Antibody Fv designs against the DUF4276 domain-containing protein from Halobacteria

Target sequence: MSHALFLVEGPDDDRFVKDVLEPEMDEHAEVFKYSEKPNDVVDQTIALFAGEHDSHYYVTDLDRGTDERGDCSNCDQRERHERRRYDIKSPFSILVAVDAVEGWYLAGVPDEMANEMAVYPPSDTTYVGKDEFVEVFCESDYESQEQLKIDITQKYEYDYDLARQRNDSFAYVADAVGL

Starting Fv (heavy chain H: and light chain L:, each numbered sequentially): VH: EVQLQESGPSLVKPSQTLSLTCSVTGDLSILGDWSWIRKFPGNKLEYMGYIFPVDYTNYHPSLKSRISITRDTSKNQYYLQLNSVTTEDTATYYCARDELAYWGQGTSVTVSS VL: DIVLTQSPATLSVTPGDSVSLSCRASQSLGFGLHWYQQKSHESPRLLIKYGAELESGIPSRFSGSGSGTDFTLSINSVETEDFGMYFCQQSYSTIVTFGGGTKLEIK

Folding the sequences together gives this model.
Amino acid sequence: MSHALFLVEGPDDDRFVKDVLEPEMDEHAEVFKYSEKPNDVVDQTIALFAGEHDSHYYVTDLDRGTDERGDCSNCDQRERHERRRYDIKSPFSILVAVDAVEGWYLAGVPDEMANEMAVYPPSDTTYVGKDEFVEVFCESDYESQEQLKIDITQKYEYDYDLARQRNDSFAYVADAVGL
Amino acid sequence: EVQLQESGPSLVKPSQTLSLTCSVTGDLSILGDWSWIRKFPGNKLEYMGYIFPVDYTNYHPSLKSRISITRDTSKNQYYLQLNSVTTEDTATYYCARDELAYWGQGTSVTVSS
Amino acid sequence: DIVLTQSPATLSVTPGDSVSLSCRASQSLGFGLHWYQQKSHESPRLLIKYGAELESGIPSRFSGSGSGTDFTLSINSVETEDFGMYFCQQSYSTIVTFGGGTKLEIK
Repeated sequence: MSHALFLVEGPDDDRFVKDVLEPEMDEHAEVFKYSEKPNDVVDQTIALFAGEHDSHYYVTDLDRGTDERGDCSNCDQRERHERRRYDIKSPFSILVAVDAVEGWYLAGVPDEMANEMAVYPPSDTTYVGKDEFVEVFCESDYESQEQLKIDITQKYEYDYDLARQRNDSFAYVADAVGL
Repeated sequence: EVQLQESGPSLVKPSQTLSLTCSVTGDLSILGDWSWIRKFPGNKLEYMGYIFPVDYTNYHPSLKSRISITRDTSKNQYYLQLNSVTTEDTATYYCARDELAYWGQGTSVTVSS
Repeated sequence: DIVLTQSPATLSVTPGDSVSLSCRASQSLGFGLHWYQQKSHESPRLLIKYGAELESGIPSRFSGSGSGTDFTLSINSVETEDFGMYFCQQSYSTIVTFGGGTKLEIK
């Protein structure tokens, strides 16, 4: 079986890759969480493992209007920013979640599932960042955002076709990783 | 399935160096961290430190001056060296992998004259 | 260092009871708290990560809740195999720490 390397920001991305992407891929996903490591360790790890897998992906959020991550308003700007941040080169493809991975979580929640969970995502999740996800969570009976994310990916059946319709960045990533 | 096994001496004299080996089978990932943890008499757990790819290490501040964690990836082995031991280093030592998801069986070490 | 205080120190129950174990942190951890079980003569076993995520292969009678400074591990209908030590562990700080443990024992 082929192997794909995913560099992801943190646990929410790791869960999404392992629970949503990997089961529908022809490749086994191996995940490295970069936000929990010093920048120079991340740079060196990227350089060391470049070309050691069949596919290489770096996943990041667009995160519009967030000063701490640079002022990026589109995927091309975010890609250039992240490549510069960690000196990311070939063979890594940059995959940008719009507006964040939280939008991907909600994108695959069809009406029947939403009713069972009492969680009602918007029909266009490209505007869902961390704050917008909090709003959806706060109107639910869930005790934590993590439990809501866990249930979306592990307890219920994620709807890939709906997710492609609701979030163009998910549609792009789904094609890129061979869903 | 991942299996970790600690090995080394069960008795070490004060002021000597404690050297332990963690041998790993069934693990194909090279991206994970490798940690050493110890459990003192009385069930107190202490995280000692880890080694990460590119030989990056991070040690508990209280051990920093006398601990060394190293690896030999060709043997799939990870090593703990703790210098200048005292009786307060008597503990069960564990190795662990992937942010403490997988633990070895532990090896009991007594530091005594 | 982040101090994790587990309570109670010992919890005596009959199989079939449902129980909750507490872990309180000296500062907010967000969701960076994890739960382990250690039975006699065994290694620690990861049960719950990031406050609430059940580790693969762990029975669904285990659950985690809480965030910030107050975290709870719940066992719905304790089984005889569940008796042993339970530890919380935080990964919020680069200096990882553990709680002092709760002993779950048969009444």

All structures and binding effects here are model predictions, so experiments might show otherwise.

1. Q: In CDR-H3, H:Glu99 forms a salt bridge with target Lys33, close to the like-charged Glu36. In CDR-L2, L:Tyr50 hydrogen-bonds to that lysine and rests on target Pro11. Statement: H:p.Glu99Asp with L:p.Tyr50Lys would impair recognition of the target. True?
A: True; predicted recognition falls sharply, and no reliable complex emerges. A shorter acid may miss Lys33, and a new lysine may repel it, but neither swap is isolated.

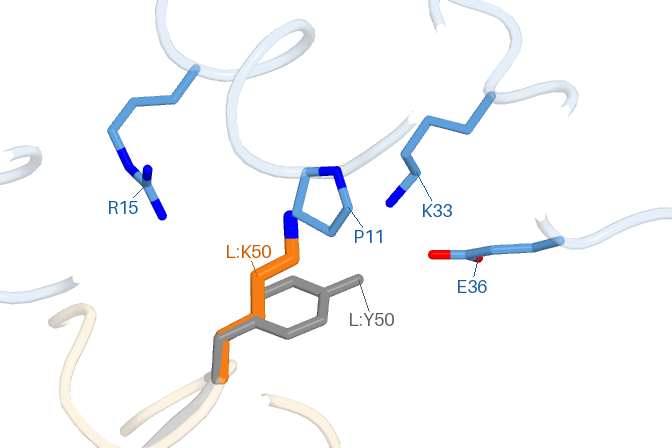
L:p.Tyr50Lys is overlaid on the earlier pose near target Pro11, Arg15, Lys33 and Glu36, with the old side chain gray, the new one orange and target residues blue. In every panel, a dashed line is a polar contact in that particular model; the text goes by what most predictions agree on, which may be fewer bonds.

2. Q: H:Ser29 in CDR-H1 hydrogen-bonds to Glu30 on a target strand, while L:Tyr50 meets target Pro11 and Lys33. Should H:p.Ser29Thr with L:p.Tyr50Ile go into the affinity-maturation round?
A: No; the pair is predicted to undermine binding severely, leaving the pose uncertain. Threonine keeps a hydroxyl, whereas isoleucine offers neither ring nor hydroxyl, so losing the tyrosine is the likelier, though unproven, cause.

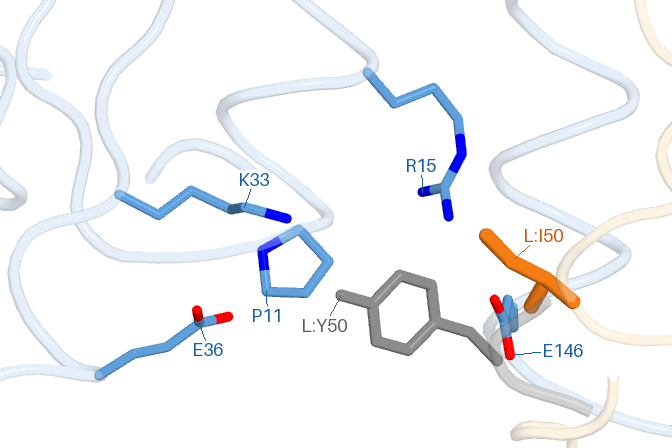
L:p.Tyr50Ile is shown with target Pro11, Arg15, Lys33, Glu36 and Glu146.

3. Q: H:Tyr56 in CDR-H2 lies against target Pro38 and Val41. Is the H:p.Tyr56Phe variant predicted to be the better binder here?
A: No, it is predicted comparable, and the starting Fv remains the best design so far. Phenylalanine keeps both contacts, suggesting that these nonpolar partners have little need for the hydroxyl. Elsewhere, L:Phe31 picks up target Ser144.

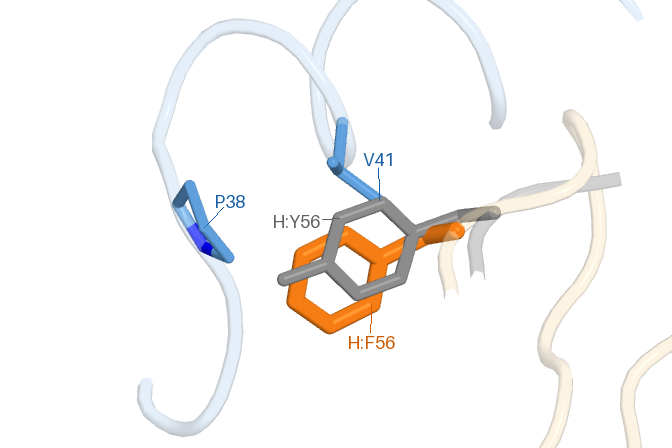
H:p.Tyr56Phe is shown with target Pro38 and Val41.

4. Q: H:Leu31 in CDR-H1 nestles against target Leu5, Glu30 and Phe49, while L:Ala52 in CDR-L2 only grazes target Gln147 and Ile150. Tell me whether H:p.Leu31Glu with L:p.Ala52Trp affects how the binder binds the target.
A: It seems to: predicted binding weakens greatly, with no dependable pose. An acid probably suits neither the hydrophobic patch nor the neighboring Glu30, and tryptophan may be too bulky. Either could be responsible.

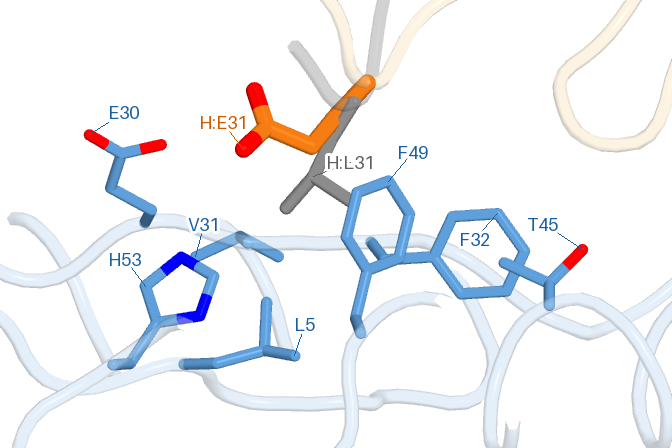
H:p.Leu31Glu is shown with target residues including Leu5, Glu30, Phe32 and Phe49.

5. Q: L:Glu53 in CDR-L2 makes a salt bridge with target Arg15, touches Ile150 and hydrogen-bonds to Gln154. H:Tyr56 covers target Pro38 and Val41. In which direction does H:p.Tyr56Thr with L:p.Glu53Lys push binding?
A: Steeply downward in the prediction, and the Fv cannot be placed with confidence. Lysine would face a like charge in Arg15, and threonine would cover less surface than a ring; both may contribute.

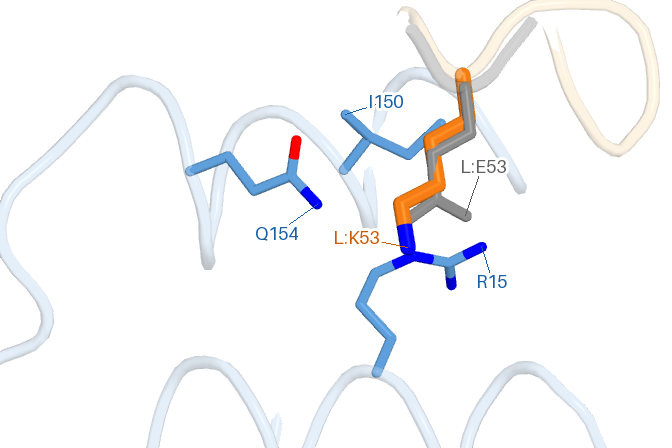
L:p.Glu53Lys is overlaid on the earlier pose near target Arg15, Ile150 and Gln154.

6. Q: L:Glu53 reaches three helical target residues, Arg15, Ile150 and Gln154. Statement: L:p.Glu53Leu alone would impair recognition of the target. True?
A: True; modelled recognition is badly impaired, and no trustworthy pose remains. Leucine could suit Ile150 but can form neither the salt bridge nor the hydrogen bond. Together with the lysine variant, this suggests that the carboxylate matters.

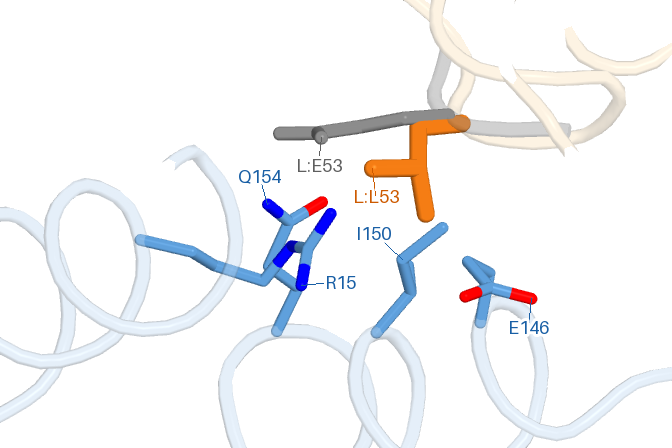
L:p.Glu53Leu is overlaid on the earlier pose near target Arg15, Glu146, Ile150 and Gln154.

7. Q: H:Leu31 touches target Leu5, Glu30 and Phe49, and H:Val54 in CDR-H2 leans on Gln44 and Leu48 of a target helix. Should H:p.Leu31Ile with H:p.Val54Thr go into the affinity-maturation round?
A: Yes; the pair is predicted to boost binding and becomes the best design so far. H:Ile31 meets target Leu5, Phe32 and Phe49, and H:Thr54 meets Gln44 and Thr45. Additionally, H:Ile30 reaches target His53, H:Tyr50 reaches Lys37, and H:Phe52 reaches Thr45. Isoleucine may fit the hydrophobic patch better, and threonine its polar neighbors, but the credit cannot be divided.

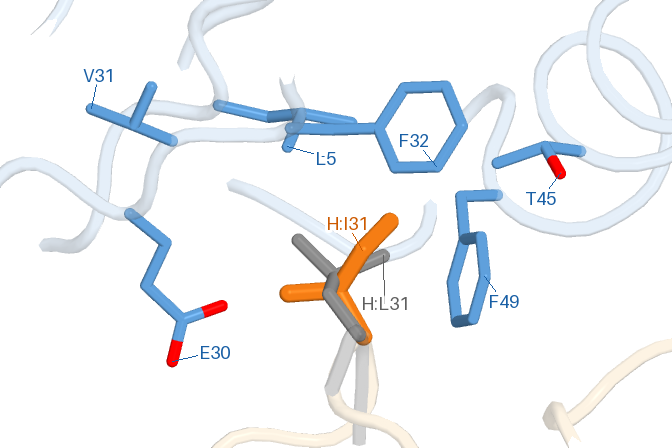
H:p.Leu31Ile is shown with target residues including Leu5, Glu30, Phe32 and Phe49.

8. Q: H:Ile30 in CDR-H1 touches target Phe49 and His53, and H:Pro53 in CDR-H2 also rests on Phe49. Is the variant with H:p.Ile30Leu and H:p.Pro53Val predicted to be the better binder here?
A: Yes, predicted better, so both swaps are carried forward. Both new residues keep the Phe49 contact, and the backbones of H:Leu30 and H:Ile31 now hydrogen-bond to target Glu30. Target Lys37 gains a salt bridge with H:Asp33 and packing from H:Tyr56. The swaps may jointly let the loops settle more favorably.

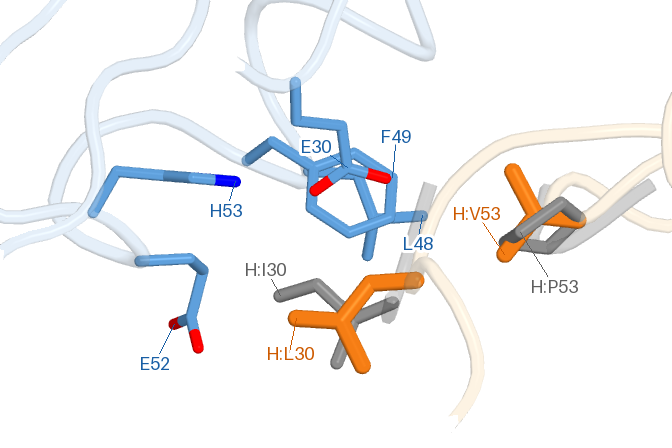
H:p.Ile30Leu and H:p.Pro53Val are shown with target Glu30, Leu48, Phe49, Glu52 and His53.

9. Q: H:Phe52 in CDR-H2 sits among target Phe32, Lys37, Val41 and Thr45. Tell me whether H:p.Phe52Ile affects how the binder binds the target.
A: It seems to: computed binding weakens drastically. Isoleucine only brushes Val41 and Thr45. H:Leu30 gains target His53, but the H:Ile31 backbone bond to Glu30 disappears, as do the contacts of H:Asp33 and H:Tyr50 with Lys37. The ring probably fills the space between strand and helix, steadying its neighbors.

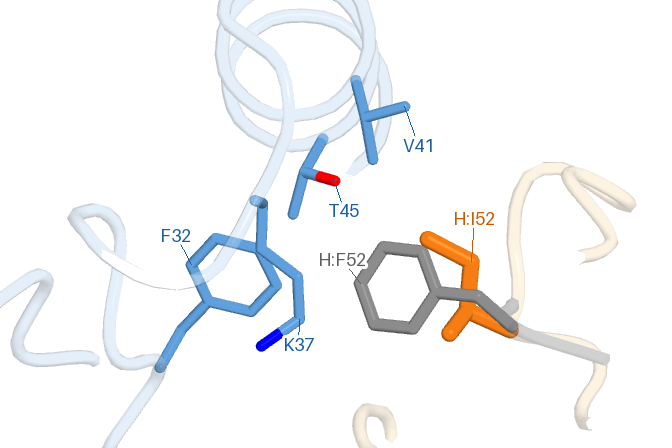
H:p.Phe52Ile is shown with target Phe32, Lys37, Val41 and Thr45.

10. Q: H:Ser29 donates or accepts a hydrogen bond at target Glu30. In which direction does H:p.Ser29Lys push binding?
A: Upward, by prediction, making this the best design so far. Lysine lies against Glu30 in place of the hydrogen bond, and H:Ile31 adds target Thr45. A positive charge near the acid may help, although no salt bridge is modelled.

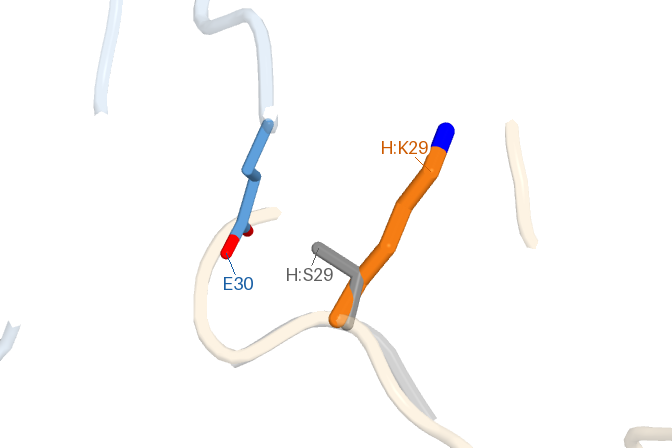
H:p.Ser29Lys is shown with target Glu30.

11. Q: H:Tyr50 in CDR-H2 packs against Lys37 in a target loop. Statement: H:p.Tyr50Phe would impair recognition of the target. True?
A: True; predicted recognition declines, and tyrosine stays. Phenylalanine still touches Lys37, so the contacts do not explain the loss. The hydroxyl may suit these charged surroundings or support the binder's own loops.

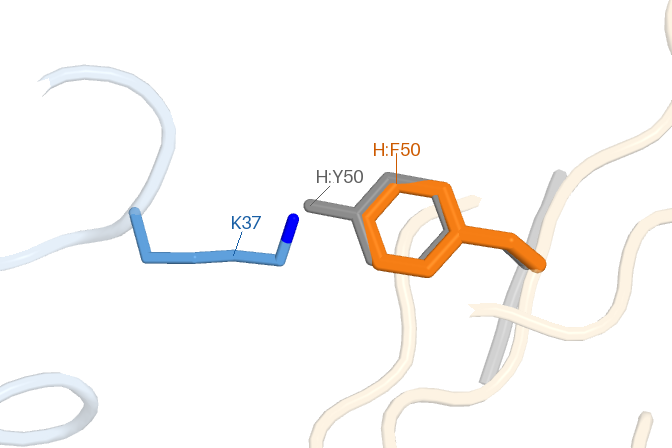
H:p.Tyr50Phe is shown with target Lys37.

12. Q: H:Ile31 contacts target Leu5, Glu30, Phe32, Thr45 and Phe49, with a backbone bond to Glu30. H:Thr54 touches target Gln44 and Thr45. Should H:p.Ile31Tyr with H:p.Thr54Leu go into the affinity-maturation round?
A: No; expected binding suffers heavily, and the model finds no convincing pose. Both replacements are larger, so crowding at either site is plausible.

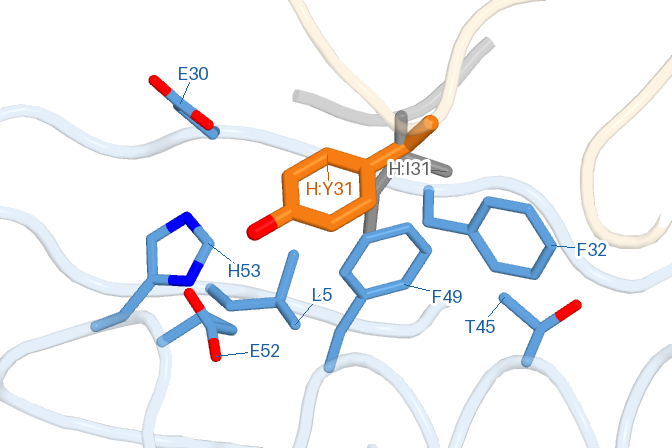
H:p.Ile31Tyr is shown with target residues including Leu5, Glu30, Phe32, Thr45 and Phe49.

13. Q: H:Tyr50 rests on target Lys37, and H:Val53 on target Phe49. Is the variant with H:p.Tyr50Arg and H:p.Val53Leu predicted to be the better binder here?
A: No, predicted much worse, with no reliable placement. Arginine may repel Lys37, at a position where even phenylalanine falls short, though the larger leucine could also crowd Phe49.

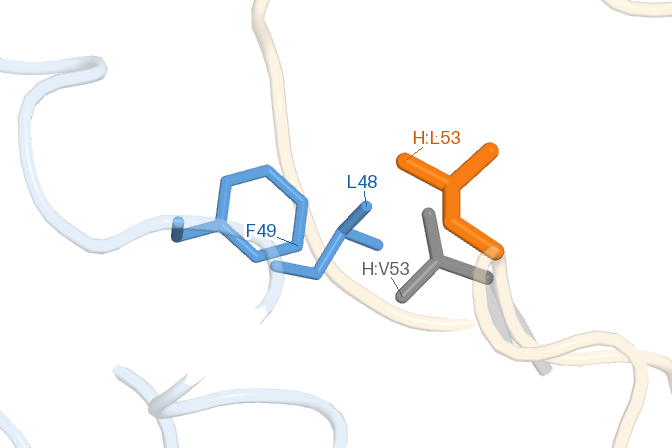
H:p.Val53Leu is shown with target Leu48 and Phe49.

14. Q: H:Leu30 touches target Phe49 and His53 and bonds through its backbone to Glu30. L:Leu29 in CDR-L1 has no consistent target contact. Tell me whether H:p.Leu30Arg with L:p.Leu29Val affects how the binder binds the target.
A: It doesn't appear to; predicted binding holds level, and neither swap is kept. H:Arg30 retains the backbone bond and Phe49, adding a salt bridge to target Glu52 and a hydrogen bond to its backbone. Losing His53 and the H:Lys29 contact with Glu30 may offset those gains. L:Val29 likewise makes no lasting contact.

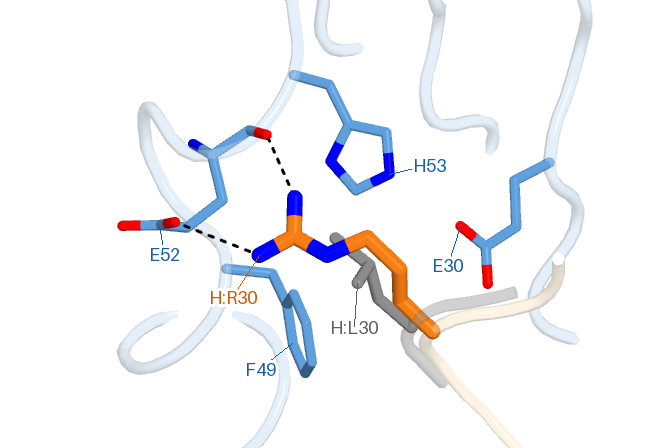
H:p.Leu30Arg is shown with target Glu30, Phe49, Glu52 and His53.

The overall best is design 10, which carries H:p.Ser29Lys, H:p.Ile30Leu, H:p.Leu31Ile, H:p.Pro53Val and H:p.Val54Thr. It is predicted to bind far better than the starting Fv, with a confidently modelled interface.

Final sequence: VH: EVQLQESGPSLVKPSQTLSLTCSVTGDLKLIGDWSWIRKFPGNKLEYMGYIFVTDYTNYHPSLKSRISITRDTSKNQYYLQLNSVTTEDTATYYCARDELAYWGQGTSVTVSS VL: DIVLTQSPATLSVTPGDSVSLSCRASQSLGFGLHWYQQKSHESPRLLIKYGAELESGIPSRFSGSGSGTDFTLSINSVETEDFGMYFCQQSYSTIVTFGGGTKLEIK

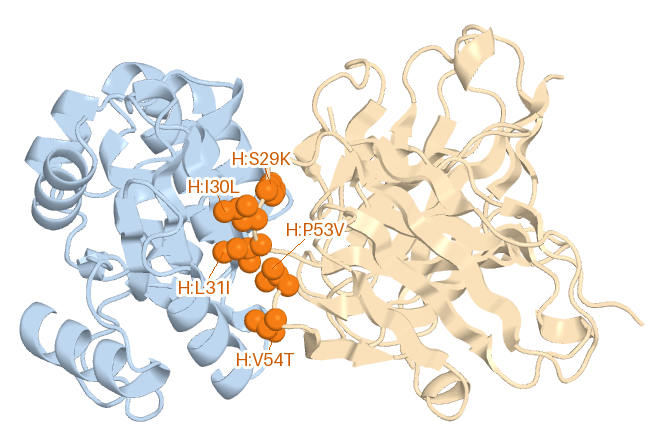
The final complex shows the target in pale blue, the binder in pale orange and the side chains that differ from the start as orange spheres.

Against this target, the predictions favor modest aliphatic side chains around target Phe49: H:Leu30, H:Ile31 and H:Val53. Nearby, H:Lys29 and the CDR-H1 backbone engage target Glu30, and the small, polar H:Thr54 faces Gln44 and Thr45. Around target Lys37 and Val41, they favor the ring of H:Phe52, tyrosine at H:50 and either tyrosine or phenylalanine at H:56. The best design pairs acids with the target's bases: H:Asp33 with Lys37, H:Glu99 with Lys33 (also held by L:Tyr50), and L:Glu53 with Arg15.

The clearest predicted losses to avoid come from replacing H:Phe52 with isoleucine or L:Glu53 with leucine, followed by removing the H:Tyr50 hydroxyl. On the weaker evidence of paired swaps, the predictions also disfavor replacing L:Tyr50, putting an acid or a large ring at H:31, and facing the target's lysines or Arg15 with positive charges.